User: How can a small helical binder grip a surface that mixes greasy side chains with charges and exposed backbone? The target is a STAS domain-containing protein from a Planctomycetales bacterium.

Target sequence: MKRRNVLDIDLLDDAIFVTPKQNIGSLMDLELRDACAELNKVVDDNQVRYAIVDLAHLNYFGSSVLDWMISLWKHVKLQNGGLALCNVSPVGMEILQTSNLDSRWTIAGTRAEALAKLRENEPADSE

Starting binder, 76 residues: NEEIIEELISMVEELFKEASKIIYQIKERGEASEEEIRRIRSLIKDIKIIIAMLVKKGVDTSVYRQKLREIEDFLN

The predicted pose of the binder on its target:
């Protein structure tokens, strides 16, 4: 099996920017699970608080991608952080609304805007 | 809104094409791997979501529901 790089990852301080590539929707379930496990390890090892998922390359994302984003969200919540999305397509927004996730996650137009919104919502219990 | 419907139709057709390809490969080999079965189940879940979205938008999905039943029957 050829190894494929399906996520672009950029770590900055306590934030991670994750950009799924165009080919992620054609992956067999095992390949997606391996990529997600590697990402979760980076999050845990670097105590990442904020995850920004940039959906610029995906017109559509299925249940496997949703499940991955939920897992990532749970990981960063353990650090009193959160998950935000940016560059969400109109179809992507419909998927989030149908799944009742559009009210649970921050959605912004850009990566920088997404991170800024997450930082504004710092949990009070960190004091 | 017509652009969203066109995209949903294109997507559901791509999902059916992938499911058909996997099913063809399984039939050719005479057995299914665990990964292929999980992929088909994931495709079924995604197709159901897209059909629900199309129904909410007033699109006739009868052809897609019949194709979905054929895939589900294959797994039984």
């Amino acid at each position: 099996m050829k190894r494929r790089n399906v996520l672009d990852i950029d770590l900055l301080d306590d934030a991670i920017f994750v950009t799924p590539k165009q080919n992620i929707g054609s992956l067999m379930d095992l390949e997606l699970r391996d990529a997600c496990a590697e990402l979760n390890k980076v999050v845990d090892d670097n105590q990442v608080r904020y995850a920004i998922v940039d959906l610029a390359h995906l017109n559509y994302f299925g249940s496997s991608v949703l499940d991955w984003m939920i897992s990532l969200w749970k990981h960063v919540k353990l650090q009193n952080g959160g998950l935000a999305l940016c560059n969400v397509s109109p179809v992507g927004m419909e998927i989030l609304q149908t799944s009742n996730l559009d009210s649970r996650w921050t959605i912004a137009g850009t990566r920088a805007e997404a991170l800024a919104k997450l930082r504004e919502n710092e949990p009070a219990d960190s004091e | 809104n017509e652009e969203i419907i066109e995209e949903l139709i294109s997507m559901v057709e791509e999902l059916f094409k992938e499911a058909s390809k996997i099913i063809y490969q399984i039939k050719e080999r005479g057995e299914a791997s665990e990964e292929e079965i999980r992929r088909i189940r994931s495709l079924i879940k995604d197709i159901k979501i897209i059909i629900a979205m199309l129904v909410k938008k007033g699109v006739d999905t009868s052809v897609y529901r019949q194709k979905l039943r054929e895939i589900e029957d294959f797994l039984n």

Advisor: It has to cover nonpolar patches while giving nearby polar groups a partner. The target presents a loop around Tyr60, a helix beginning near Ser63, a stretch from Pro90 to Thr98, and the charged Asp29 and Arg33. The binder meets these with its first two helices. All structures and binding effects here are computed, not measured.

User: The first round is Asp46Tyr. On the binder's second helix, Asp46 lies against target Gly62 and hydrogen-bonds to Tyr60 and Ser63, including the serine's backbone. Does the edit give better affinity?

Advisor: No, predicted affinity is poorer, so the starting design remains the parent. No reliable pose emerges. A bulky ring probably cannot replace a small carboxylate so close to the target's backbone.

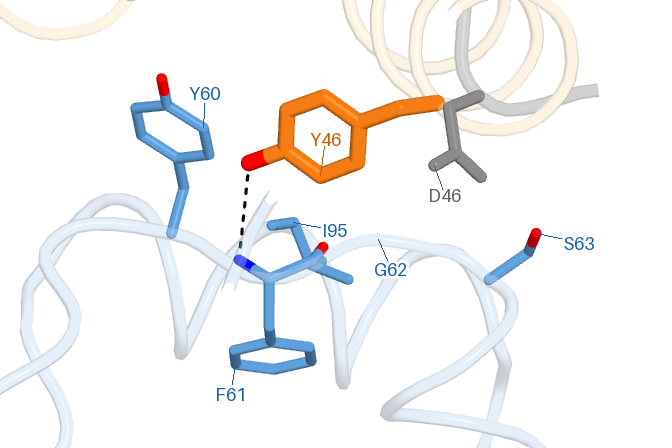
Asp46Tyr near target Tyr60, Gly62 and Ser63, with the old side chain gray, the new one orange and target residues blue. In every panel, a dashed line is a polar contact in that particular model; the description keeps to bonds found in a majority of the models.

User: Next are Arg38Ser and Ala52Lys, on the same helix. Arg38 forms a salt bridge with target Asp29 but sits near Arg33, while Ala52 has no stable contact. Is affinity enhanced?

Advisor: No, it is predicted to be comparable, and the parent stays. Ser38 loses steady contact, Lys52 rests on target Thr98, and the binder's Glu35 and Arg39 lose hydrogen bonds to target backbone. Gains and losses may cancel.

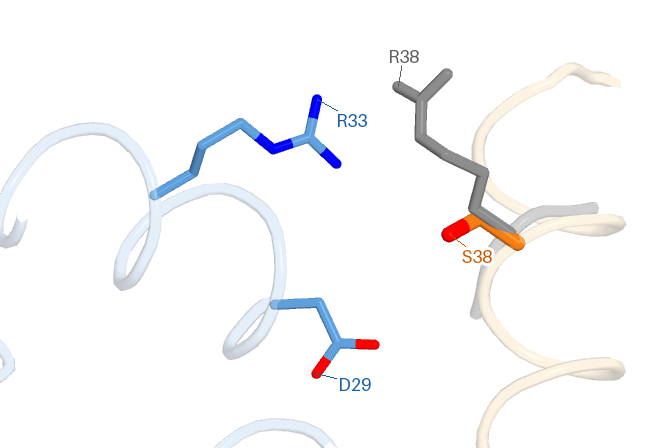
Arg38Ser beside target Asp29 and Arg33.

User: Now Asp46Asn comes with Met53Ile. Asp46 bonds to target Tyr60 and Ser63, and Met53, further along the helix, lies against Glu94, Ile95 and Thr98. Which way does affinity move?

Advisor: Downward, in the prediction, so neither is kept. The pose is too uncertain to read. Asparagine keeps aspartate's size but loses its charge, which may matter, though this round cannot separate the edits.

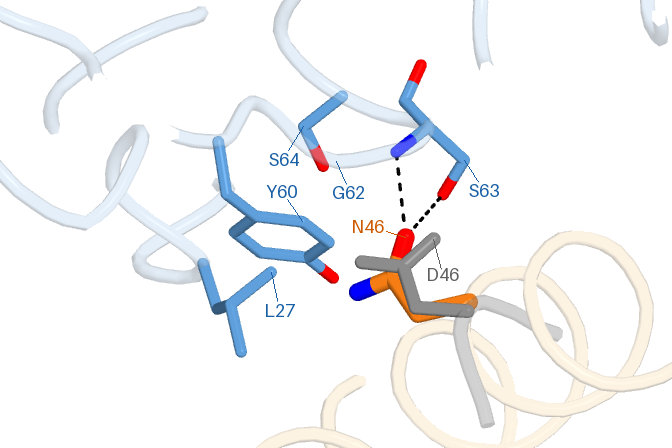
Asp46Asn near target Tyr60, Gly62, Ser63 and Ser64.

User: Does Met53Ile alone, replacing the methionine against target Glu94, Ile95 and Thr98, give better affinity than the parent?

Advisor: Yes, far better predicted affinity, and this becomes the parent. Ile53 touches the same residues, and binder Lys57 now leans on Glu94, although Glu35 and Arg39 shed contacts. A stiffer, branched side chain probably fits this patch more snugly. That also points to Asp46Asn as the previous round's liability.

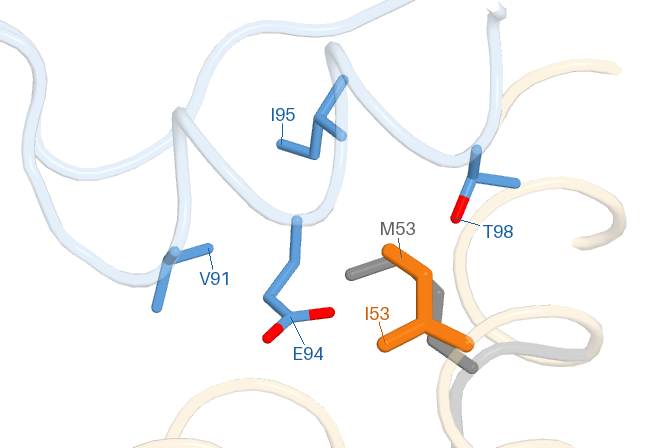
Met53Ile facing target Val91, Glu94, Ile95 and Thr98.

User: Lys45 rests on target Ser63, and Asp46 hydrogen-bonds to it. Does a variant with Lys45Asn and Asp46Val show enhanced affinity?

Advisor: No, predicted affinity is greatly diminished, and both are dropped. There is no dependable pose. Valine's side chain cannot accept hydrogen bonds, a plausible cause, but shortening Lys45 may contribute.

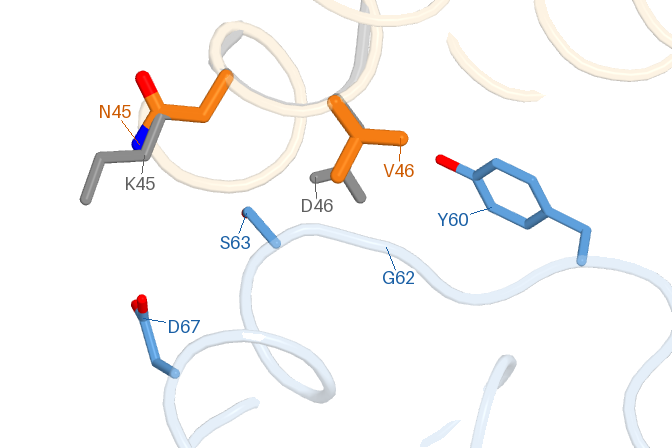
Asp46Val and Lys45Asn, laid onto the parent's pose, near target Tyr60, Gly62, Ser63 and Asp67.

User: Ser42, mid-helix, hydrogen-bonds to target Ser64, while Lys56 only grazes Thr98. Where does affinity go with Ser42Thr and Lys56Arg?

Advisor: Upward, as modelled, and both enter the parent. Thr42 bonds to target Asp29 instead, and Arg56 forms a salt bridge with Glu94 and a hydrogen bond to Thr98. Arginine's broad guanidinium group can serve neighbouring partners together, though either edit could account for the gain.

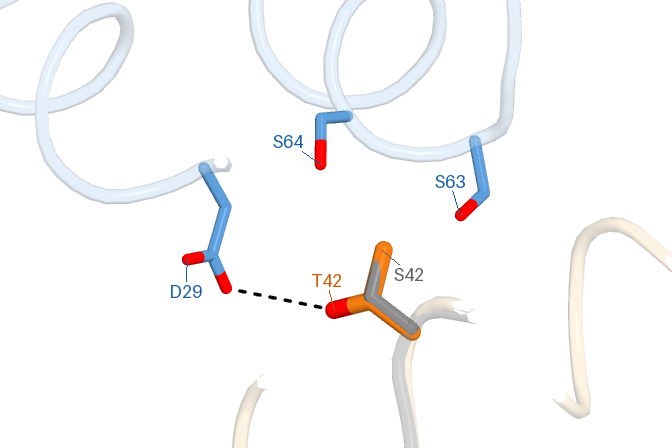
Ser42Thr near target Asp29, Ser63 and Ser64.

User: Ile50 on the second helix lies against target Tyr60, and Arg56 engages Glu94 and Thr98. Do Ile50Leu and Arg56Lys give better affinity?

Advisor: No, poorer computed affinity, so the parent stands. Leu50 still meets Tyr60, and binder Arg39 gains a salt bridge to Asp29, but Lys56 merely brushes its target neighbours. Losing arginine's bonds is a likely cause, although leucine's shape could also count.

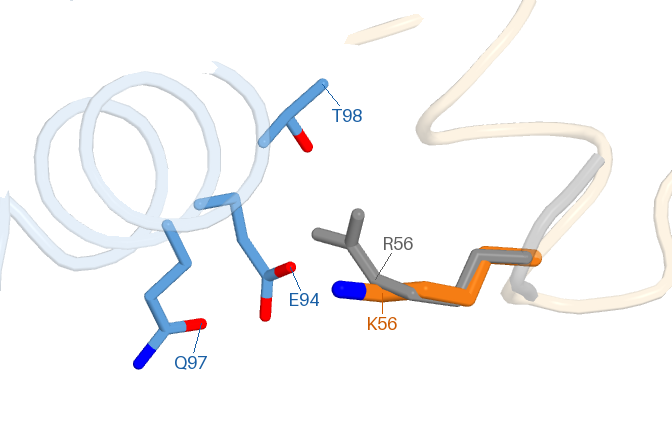
Arg56Lys beside target Glu94, Gln97 and Thr98.

User: Asp46Glu lengthens the acid that sits on target Gly62 and bonds to Ser63's side chain and backbone. Is affinity enhanced?

Advisor: No, it is sharply diminished in the prediction, and Asp46 stays. Glu46 keeps the backbone hydrogen bond but loses the one to the serine's side chain. Charge alone seems insufficient, since the extra methylene probably misplaces the carboxylate.

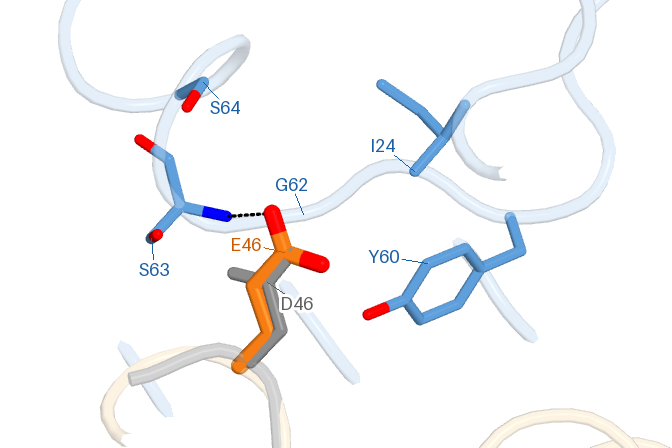
Asp46Glu near target Tyr60, Gly62, Ser63 and Ser64.

User: Ile4, on the first helix, touches target Pro90 and Val91. Glu35, on the second, touches Leu30. Which direction does affinity take with Ile4Glu and Glu35Gln?

Advisor: The prediction goes downward, and neither is carried forward. Glu4 keeps those contacts but approaches target Glu94, while Gln35 hardly reaches Leu30. Repulsion between the acids and looser packing are both possible reasons.

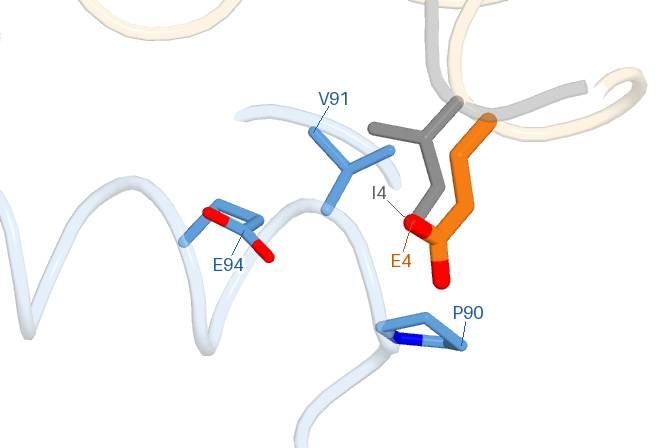
Ile4Glu beside target Pro90, Val91 and Glu94.

User: Leu15, on the first helix, only skims target Tyr60. Does Leu15Val give better affinity?

Advisor: No, predicted affinity is about equal, so Leu15 remains. The shorter valine has no steady target contact, suggesting that the original touch contributes little.

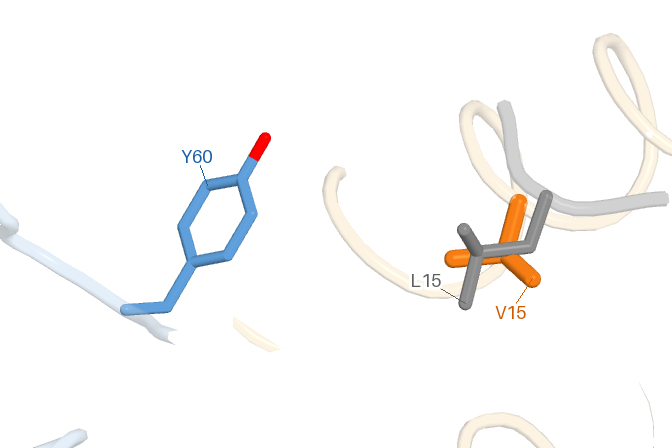
Leu15Val near target Tyr60.

User: A helical turn away, Met11 presses on target Tyr60. Does the Met11Ile variant show enhanced affinity?

Advisor: Yes, predicted affinity is enhanced, making this the parent. Ile11 meets the same ring, so the contacts alone do not explain the gain. A compact, less flexible side chain may settle against it more readily.

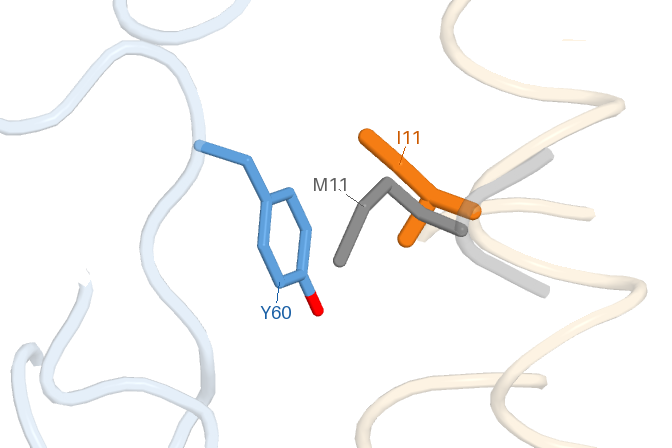
Met11Ile against target Tyr60.

User: And which way does affinity move with Ile11Phe, at that same contact with target Tyr60?

Advisor: Steeply downward, as computed, so Ile11 is retained. Phe11 still touches Tyr60, and binder Ile4 picks up Val91, so no lost contact explains it. The ring may be too bulky for a space that suits isoleucine.

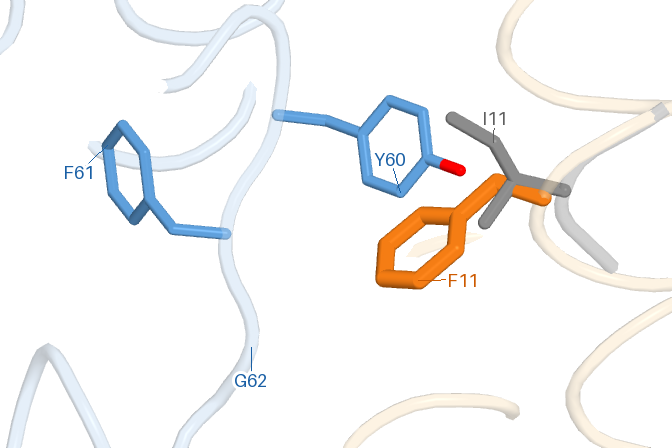
Ile11Phe near target Tyr60, Phe61 and Gly62.

User: In this parent, Ile4 rests on target Pro90. Does Ile4Glu by itself give better affinity?

Advisor: No, poorer predicted affinity, and the parent is unchanged. Glu4 still touches Pro90 but again nears target Glu94. Binder Glu7 loses Val91, while Asp46 and Ile49 gain packing. The edit is unfavourable even without Glu35Gln, probably because it puts an acid on a nonpolar patch beside another acid.

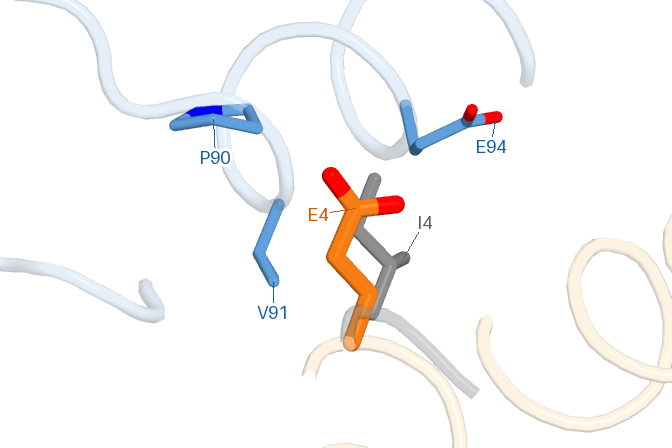
Ile4Glu beside target Pro90, Val91 and Glu94.

User: Asp46 bonds to target Ser63, and Arg56 to Glu94 and Thr98. Is affinity enhanced with Asp46Ser and Arg56Glu?

Advisor: No, modelled affinity is greatly diminished, and both are discarded. No trustworthy pose forms. Serine lacks aspartate's reach and charge, and Glu56 would be expected to repel target Glu94. Either could be responsible.

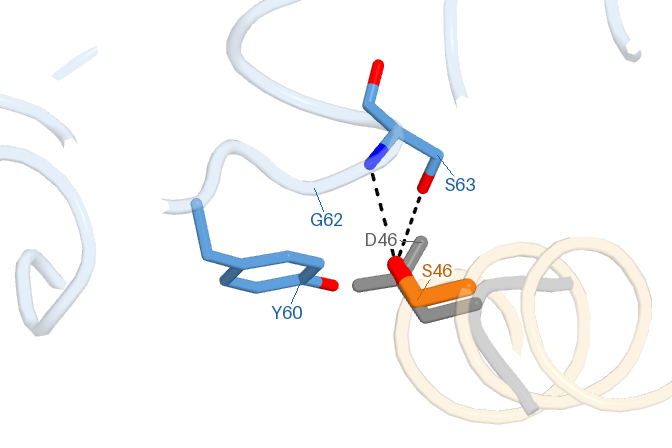
Asp46Ser near target Tyr60, Gly62 and Ser63.

User: Leu8, on the first helix, scarcely reaches target Val91. Where does affinity move with Leu8Phe?

Advisor: Nowhere; the prediction stays put, as does the parent. Phe8 spreads across target Val91, Glu94 and Ile95, yet the added contact brings no clear benefit. Accommodating the ring may cost what it gains.

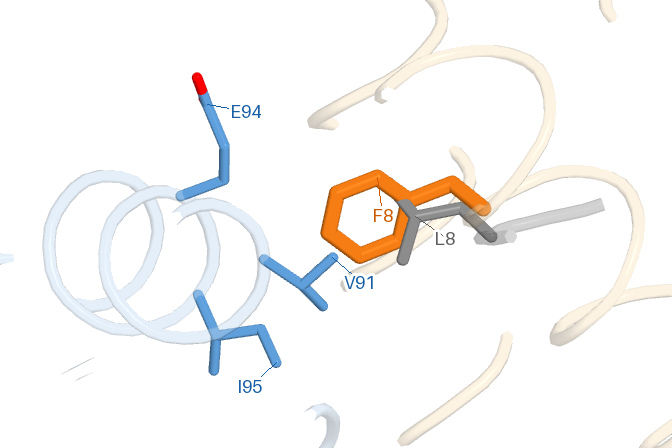
Leu8Phe facing target Val91, Glu94 and Ile95.

User: Lys45 lies on target Ser63 and, in this parent, forms a salt bridge with Asp67. Does Lys45Arg give better affinity?

Advisor: No, about equal predicted affinity, so Lys45 stays. Arg45 makes the same contacts, suggesting that either long, positive side chain serves.

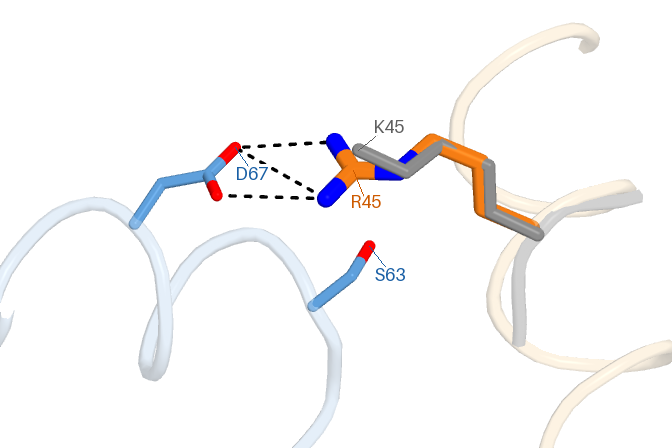
Lys45Arg beside target Ser63 and Asp67.

User: Which design is best overall?

Advisor: The parent carrying Met11Ile, Ser42Thr, Met53Ile and Lys56Arg. It is predicted to bind far better than the start, with a confidently modelled interface.

Final binder: NEEIIEELISIVEELFKEASKIIYQIKERGEASEEEIRRIRTLIKDIKIIIAILVRKGVDTSVYRQKLREIEDFLN

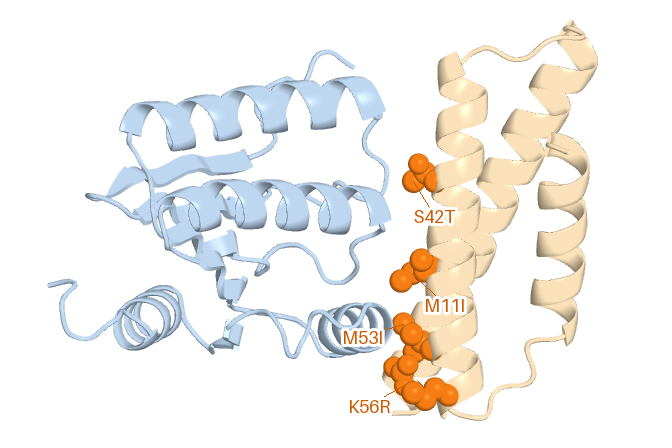
The whole final complex, with the target pale blue, the binder pale orange and side chains that differ from the start as orange spheres.

User: What does this target want from a binder?

Advisor: The predictions favor aspartate at binder position 46, bonded to target Ser63 beside Gly62. Both length and charge appear to matter, as every variant replacing it fares worse, though some carry another edit.

They also favor compact, branched hydrophobic side chains, with Ile11 on target Tyr60 and Ile53 against Glu94, Ile95 and Thr98. Ile50 on Tyr60 and Ile4 on Pro90 complete that packing.

Positive side chains pair with the target's acids: Arg56 and Lys57 with Glu94, and lysine or arginine at 45 with Asp67. The case for Arg56 rests on paired edits, and that for Thr42 is thinner, since it has no steady contact in the final model.

Binder positions 8 and 15 tolerate the changes tried. The predictions argue against replacing Asp46, putting a bulky ring at 11, or bringing an acid close to target Glu94.